A nanobody against a MerR family regulator

The starting design is a nanobody of 125 residues that sits mainly against the strands and adjoining loops of a MerR HTH family regulatory protein from Actinomycetes. All structures and binding outcomes here are computational estimates, and none has been measured.

Target sequence: MIRIAGHQYGTAAQIADRLGDDVTPTMVRNWARRSGLARHRTTDNNGRPCVLYPLDQAARIEATTRQATRGRRRRVDVEAVAAA

Starting design: EVQLVESGGGLVQPGGSLRLSCAASGFTFNSLFMSWVRQAPGKGLEWVATILASDGTTYYVDSVKGRFTISRDNAKKSLYLQMNSLRAEDTAVYYCARLGLSEDDTSEQEAIDHRGQGTLVTVSS

Predicted complex (target, then binder):
């Protein structure tokens, strides 16, 4: 991951790891296609193409997806994300 | 091979302006985070500004907000820093930098994988 002015950017795998065990790289890529998650094309340290995603935006989208999913047993999680 | 060549430094009075340029070659310019960092005499590197190639989003260290503007021209493979309202504390060698990815959460200075030779900016009466 990389931090720019306190904003964190990572690959789909890095973002998924930071958001939780139930978040997959595929979900992160779907958020870019369907939910407006920004994509930042760059190269890795070996010069190979890669895509970075903003963690803050991904966290907000993940929270909205979790809130929209019936069966949220932790109302505190929804309120805490909304306050953040 | 990655090459970054800075230019545009010089001596300027407080309140003055300079425009720094960086010519890039040897990599795909429009797919990278490009940054300016600076090193004041006897001090460590300080991150100044970053521009994202994908959407042109910019970030600045608080001490230069409203005075400095980072920009890029992808056709010319060039990065720029417009510096206005210069102050004595802006005196430094300015480096154009390319940021790399790490498995760890790295700061802007720690993420530098290439930088140029630098260009000296001196703000003095």
């Amino acid at each position: 991951m990389i931090r720019i002015a306190g904003h964190q950017y990572g690959t789909a795998a890095q973002i998924a790891d930071r958001l939780g065990d139930d978040v997959t790289p595929t979900m992160v890529r779907n958020w870019a296609r369907r939910s407006g998650l920004a994509r930042h094309r760059t190269t890795d340290n070996n010069g190979r193409p890669c895509v970075l995603y903003p963690l803050d935006q991904a966290a907000r989208i993940e929270a909205t997806t979790r809130q929209a999913t019936r069966g949220r047993r932790r109302r505190v999680d929804v309120e805490a994300v909304a306050a953040a | 091979e990655v090459q970054l060549v800075e230019s545009g430094g010089g001596l300027v009075q407080p309140g003055g302006s300079l425009r720094l340029s960086c010519a890039a070659s040897g990599f795909t310019f429009n797919s990278l985070f490009m940054s300016w960092v600076r090193q004041a005499p006897g001090k460590g590197l300080e991150w100044v500004a970053t521009i994202l190639a994908s959407d042109g989003t910019t970030y600045y260290v608080d001490s230069v907000k409203g005075r400095f503007t980072i920009s890029r021209d992808n056709a010319k493979k060039s990065l720029y820093l417009q510096m206005n309202s210069l102050r004595a504390e802006d005196t430094a060698v300015y480096y154009c930098a390319r940021l790399g990815l790490s498995e760890d959460d790295t700061s802007e200075q720690e993420a530098i994988d290439h930088r140029g030779q630098g260009t000296l900016v001196t703000v003095s009466s």

Residues are numbered sequentially along each chain, not by an antibody scheme. The nanobody covers a largely nonpolar patch formed by target I2, I4, A5, Y9 and L52, using F33 in CDR1, W47 in the framework, T50, L52 and Y59 in CDR2, and L99, L101, E108 and A111 in CDR3. Polar contacts flank this patch. On one side, binder S31 and S54 hydrogen-bond to target T42 and H40, respectively. On the other, binder D105 forms a salt bridge with target R3. Every substitution is in the binder, and each mutant is built from and compared with the best design so far.

The first mutant, Y59→T in CDR2, has weaker predicted binding. The tyrosine lies against target I4, A5, H7 and Y9 and hydrogen-bonds to Y9. Threonine also has a hydroxyl but is probably too short to span this surface. The mutant cannot be placed reliably on the target, so this explanation rests on the original contacts.

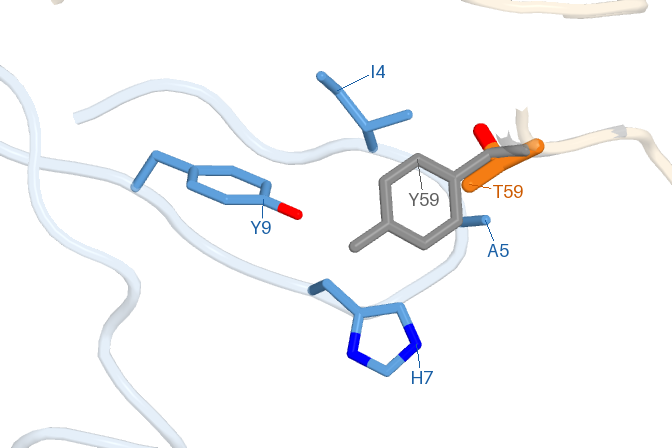
Y59→T beside target I4, A5, H7 and Y9, with the old side chain in gray, the new one in orange and target residues in blue. Dashes in these pictures mark polar contacts in a single prediction; the description keeps to bonds found in a majority of the models.

T50→L, also in CDR2, is predicted to destabilize the complex greatly. The small threonine rests against target I4. Leucine would ordinarily suit an isoleucine partner, but no dependable bound structure emerges, which suggests that its shape does not fit the available space.

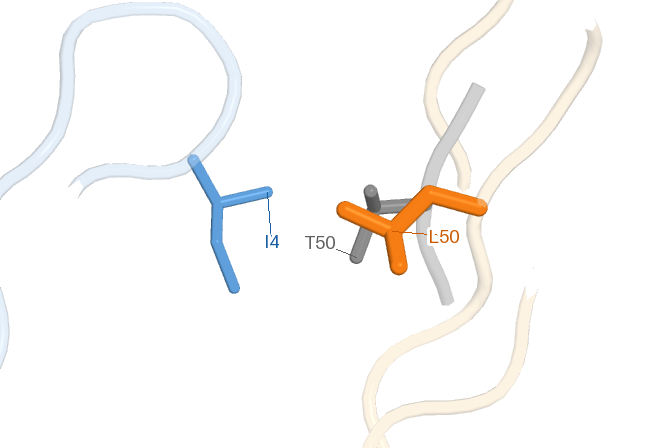
T50→L next to target I4.

The CDR3 pair L99→S + T106→R is expected to hurt. Binder L99 contacts target I2, while T106 only grazes target M1, I2 and R3. Serine gives up nonpolar surface, and arginine brings a positive charge near that of R3. Either could be responsible, and the mutant's placement is uncertain.

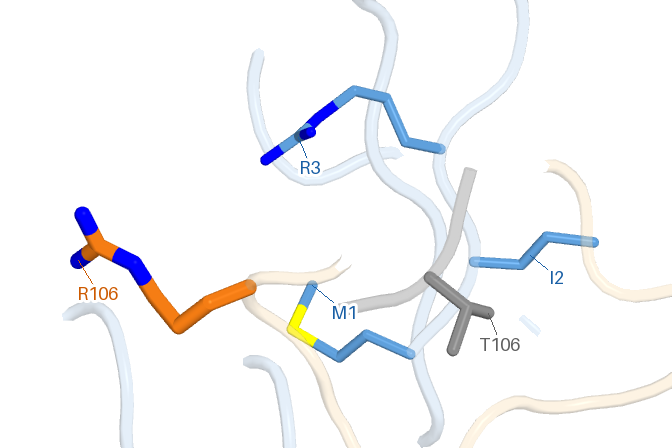
T106→R near target M1, I2 and R3, with the mutant overlaid on the earlier design's pose.

With G100→D + S107→Y, predicted affinity is lower. Both CDR3 positions start with only marginal contact, G100 with target I2 and N45, and S107 with target R3. The new contacts cannot be established, but the loop may need the flexibility of glycine or lack room for larger side chains.

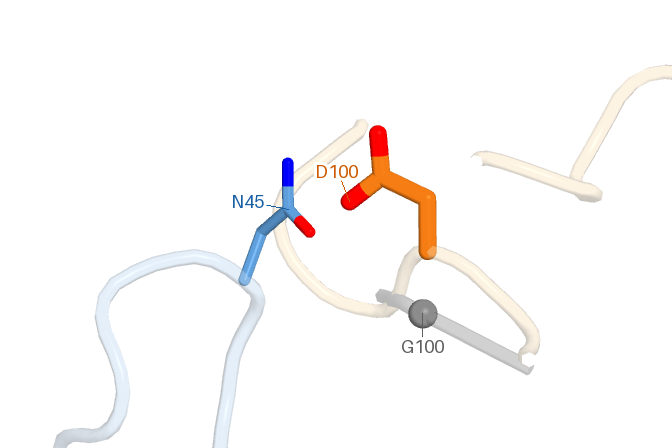
G100→D beside target N45.

Y59→V is disfavored by the calculation and yields no trustworthy binding arrangement. Valine is hydrophobic, like target I4 and A5, but lacks both the broad ring and the hydroxyl of the tyrosine that bonds to target Y9. Nonpolar character alone seems insufficient here.

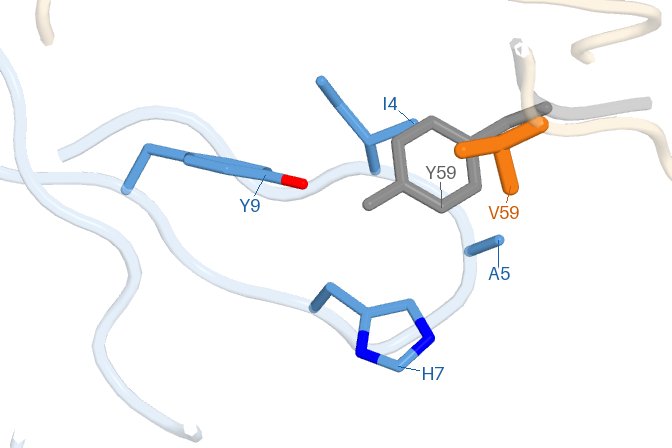
Y59→V with target I4, A5, H7 and Y9.

Predicted binding is weaker for D55→E + Y59→F in CDR2. Phenylalanine retains the ring but drops the hydroxyl, while glutamate lengthens a residue that just brushes target H40. Loss of the hydrogen bond to target Y9 is a plausible cause, but the bound structure is uncertain and the effects of the two substitutions cannot be separated.

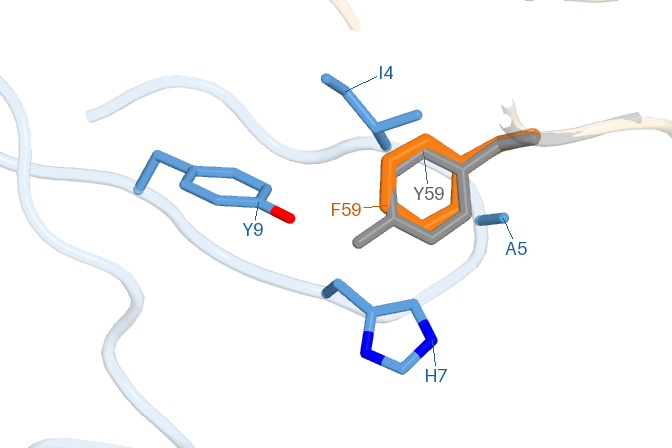
Y59→F facing target I4, A5, H7 and Y9.

S31→T + L99→D is expected to hurt severely. In CDR1, S31 touches target T42 and hydrogen-bonds to it through the backbone, which threonine could in principle also do. Aspartate at binder position 99 would put a charge against target I2, where shedding water is costly. That is the likelier cause, though neither substitution is tested alone and no reliable complex is obtained.

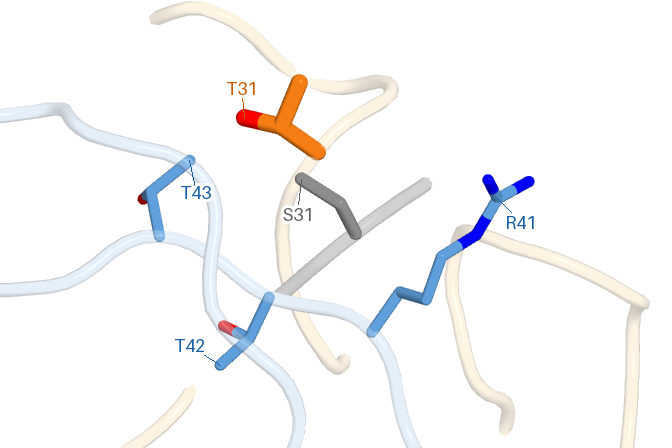
S31→T alongside target R41, T42 and T43.

T50→F lowers predicted affinity. An aromatic ring replaces the compact side chain next to target I4, and the nanobody no longer has a well-defined position. Crowding or loss of the threonine hydroxyl could account for this.

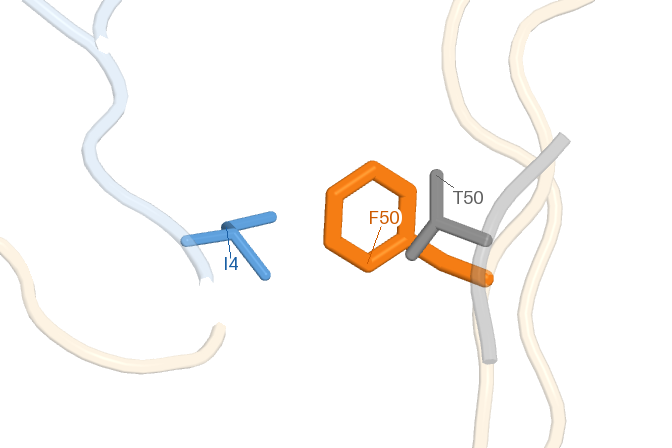
T50→F beside target I4.

The calculation disfavors T50→I, again without a clear bound structure. Isoleucine keeps threonine's branching near the backbone, so that feature is apparently not enough beside target I4. All three replacements are larger and less polar than threonine, but size does not explain why leucine fares worse than phenylalanine.

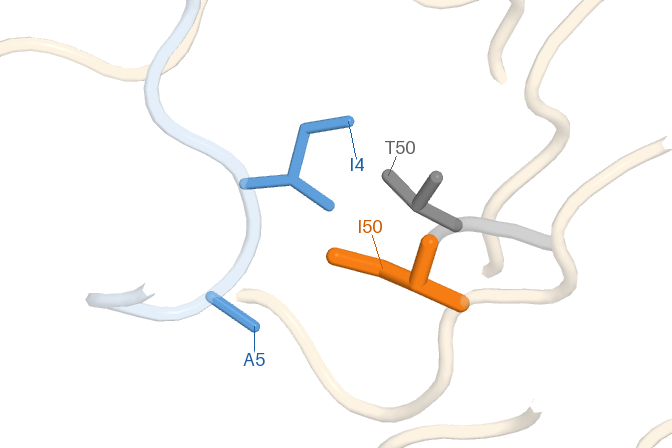
T50→I near target I4 and A5.

Y59→Q is predicted to destabilize the complex. Glutamine can form hydrogen bonds but has no aromatic face to lay across target I4, A5, H7 and Y9. Its own contacts are unresolved, yet the series at this position suggests that ring and hydroxyl work best together.

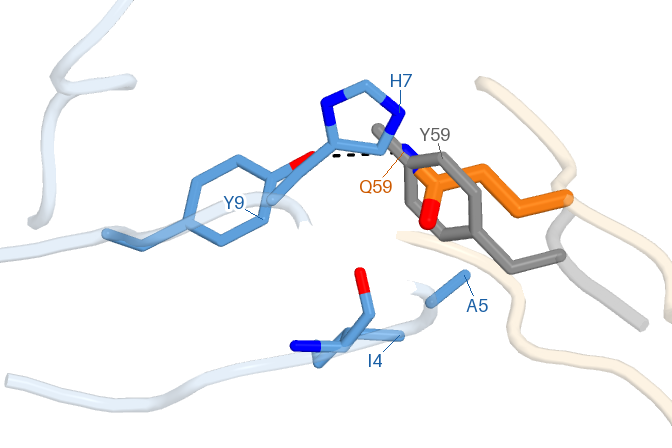
Y59→Q among target I4, A5, H7 and Y9.

L52→Y in the binder's CDR2 gives weaker predicted binding. The leucine leans on target Y9, and a longer, more rigid tyrosine may not fit there, although the mutant is too uncertainly placed to tell. The starting sequence remains the best design so far.

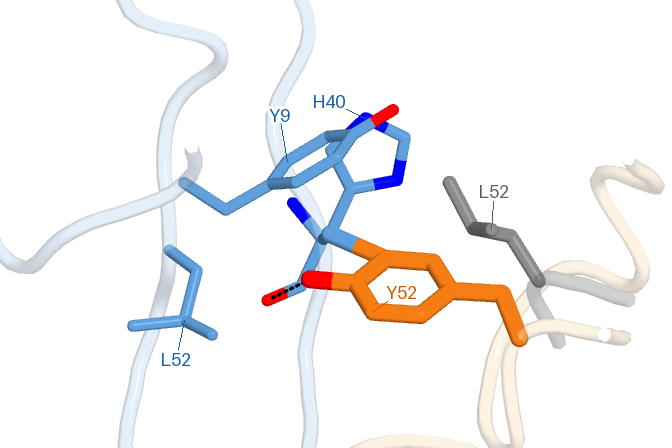
Binder L52→Y with target Y9, H40 and the target's own L52.

D105→E + E108→I in CDR3 leaves predicted affinity about the same and is not kept. E105 preserves the salt bridge to target R3 and the hydrogen bond to Q8, and also pairs with target R18. Binder T106 gains a backbone hydrogen bond with target M1. I108 still touches target I4 but loses the glutamate's bond to the A5 backbone, so gains and losses may cancel.

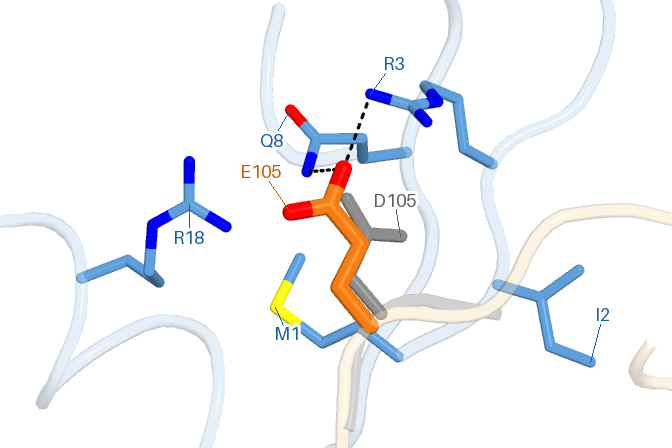
D105→E with target M1, I2, R3, Q8 and R18.

A53→P + E103→D is expected to help, and this mutant becomes the best design so far. In CDR2, proline lightly touches target R41, where alanine had no lasting contact. In CDR3, the shorter aspartate gives up faint contacts with target M1 and Q14, and elsewhere binder W47 gains contact with target I4. Proline may steady its loop in a suitable shape, but neither substitution can be credited separately.

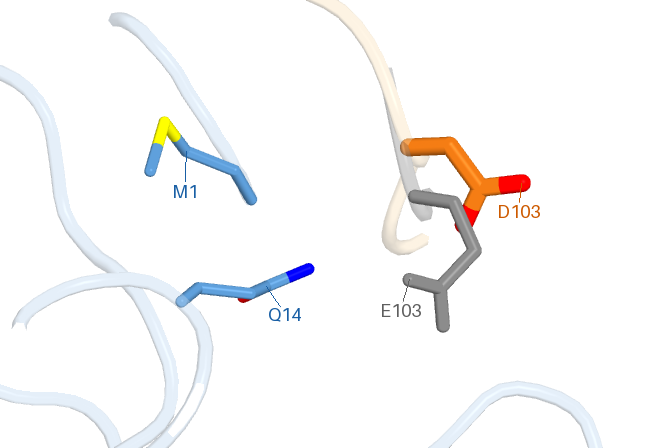
E103→D near target M1 and Q14.

Predicted binding is stronger with F29→L in CDR1, which is carried forward. Neither side chain has a persistent contact with the target. Elsewhere, binder F33 now meets target I4, P53 meets T42, and D104 forms a backbone hydrogen bond with M1. Binder S31, W47 and L101 lose their packing against target T42, I4 and I2, respectively. The effect appears indirect, perhaps arising from how the loops are supported.

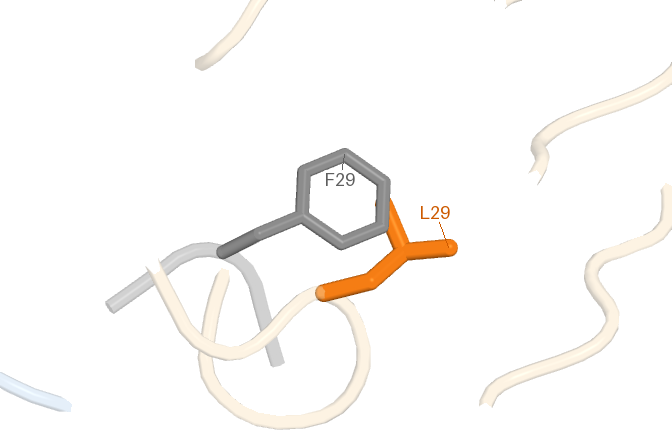
F29→L, with no target residue close enough to be drawn.

L101→Y in CDR3 is predicted to stabilize the complex and is retained. Leucine lies against target D44 and L52, with a backbone hydrogen bond to N45. Tyrosine leaves D44, keeps target L52, adds backbone pairing with N45, covers target M1 and I2, and hydrogen-bonds to Q14. A ring with a polar tip seems well suited to this boundary between nonpolar and polar surface. Nearby, binder D103 gains a hydrogen bond to target Q14, D105 trades its bond to Q8 for one to the M1 backbone, and S102 loses its bond to M1.

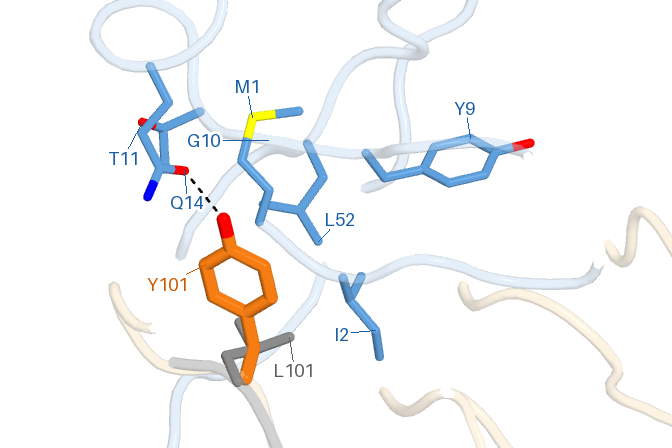
L101→Y amid target M1, I2, Y9, Q14 and L52.

For P53→Q + D105→Y, predicted affinity is much lower, and the pair is dropped. Binder P53 touches target T42 and makes a backbone hydrogen bond to H40, whereas glutamine holds no stable contact. Binder D105 bonds to the target M1 backbone and forms a salt bridge with R18, whereas tyrosine merely skims M1 and N45. Binder S54 also switches its hydrogen bond from target R41 to H40, and T106 loses backbone pairing with R3. Disturbing both sides of the interface probably explains the large penalty.

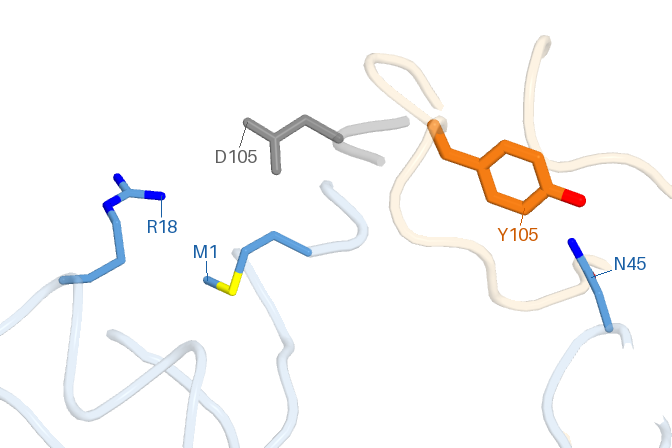
D105→Y with target M1, R18 and N45.

S54→D + S107→N is favored by the calculation, and both substitutions enter the best design so far. In CDR2, aspartate keeps serine's hydrogen bond to the backbone of target R41, settles against H40 and R41, and adds a salt bridge to R41. N107, like the serine it replaces, hardly reaches target R3, and binder D103 loses its bond to target Q14. The new charge pair is the likeliest source of the gain, although it is not tested alone.

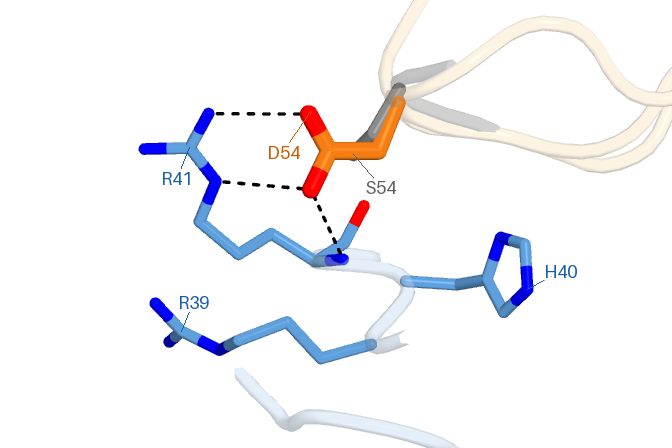
S54→D beside target R39, H40 and R41.

P53→L makes little difference to predicted binding, so proline stays. Leucine loses the contacts with target H40 and T42, binder S31 loses its hydrogen bond to T42, and D54 loses part of its hold on R41. In apparent compensation, the backbone of binder N30 bonds to target T42, L32 meets H40, and F33 meets Y9. This edge of the interface seems to accept more than one arrangement.

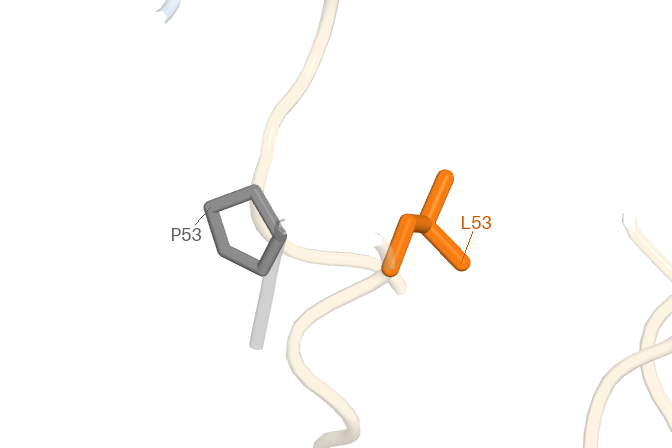
P53→L, with the earlier binder overlaid on the new pose and no target residue near enough to be drawn.

D104→N in CDR3 is essentially neutral in the calculation and is not adopted. Both residues make the same backbone-to-backbone hydrogen bond with target M1, which presumably explains why the side chain's charge matters so little.

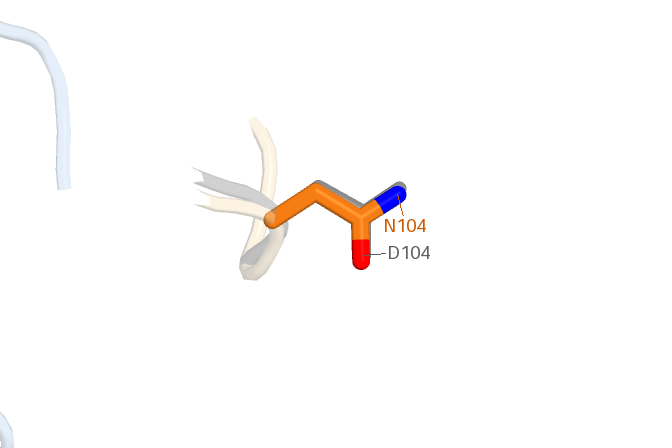
D104→N, with no target residue within drawing range.

The best design overall carries F29→L + A53→P + S54→D + L101→Y + E103→D + S107→N. Its predicted binding is far stronger than that of the starting design, and its interface is modelled with confidence.

Final design: EVQLVESGGGLVQPGGSLRLSCAASGFTLNSLFMSWVRQAPGKGLEWVATILPDDGTTYYVDSVKGRFTISRDNAKKSLYLQMNSLRAEDTAVYYCARLGYSDDDTNEQEAIDHRGQGTLVTVSS

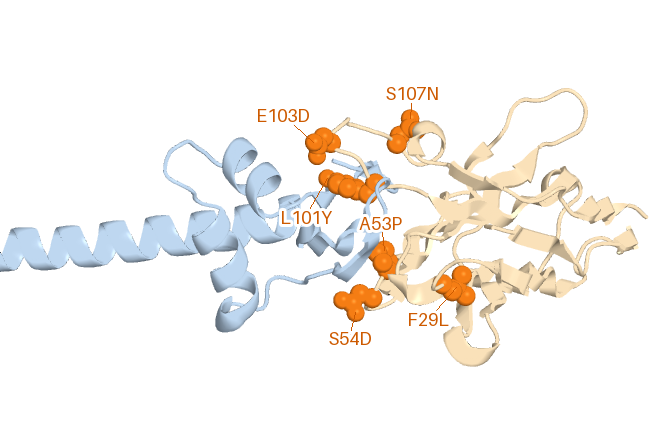
The whole final complex, with the target in pale blue, the binder in pale orange and the side chains that differ from the start as orange spheres.

The predictions favor a binder that fits closely over target I2, I4, A5, Y9 and L52. In this nanobody, that means a compact threonine at position 50, leucines at 52 and 99, and tyrosines at 59 and 101, each tyrosine combining broad packing with a hydrogen bond. Binder F33, W47 and A111 also line this surface, though they are never varied. At the rim, the favored design has acidic side chains at 54 and 105 facing target arginines, together with backbone hydrogen bonds to target M1, R3, T43 and N45. Leucine at binder position 29 appears to help indirectly, while 53 accepts proline or leucine and 104 accepts aspartate or asparagine.

The predictions argue against larger hydrophobic residues at binder position 50, tyrosine at 52, and replacing the tyrosine at 59. With less certainty, because the evidence comes from paired substitutions, they also argue against a polar or charged residue at 99 and against exchanging the acid at 105 for an aromatic ring.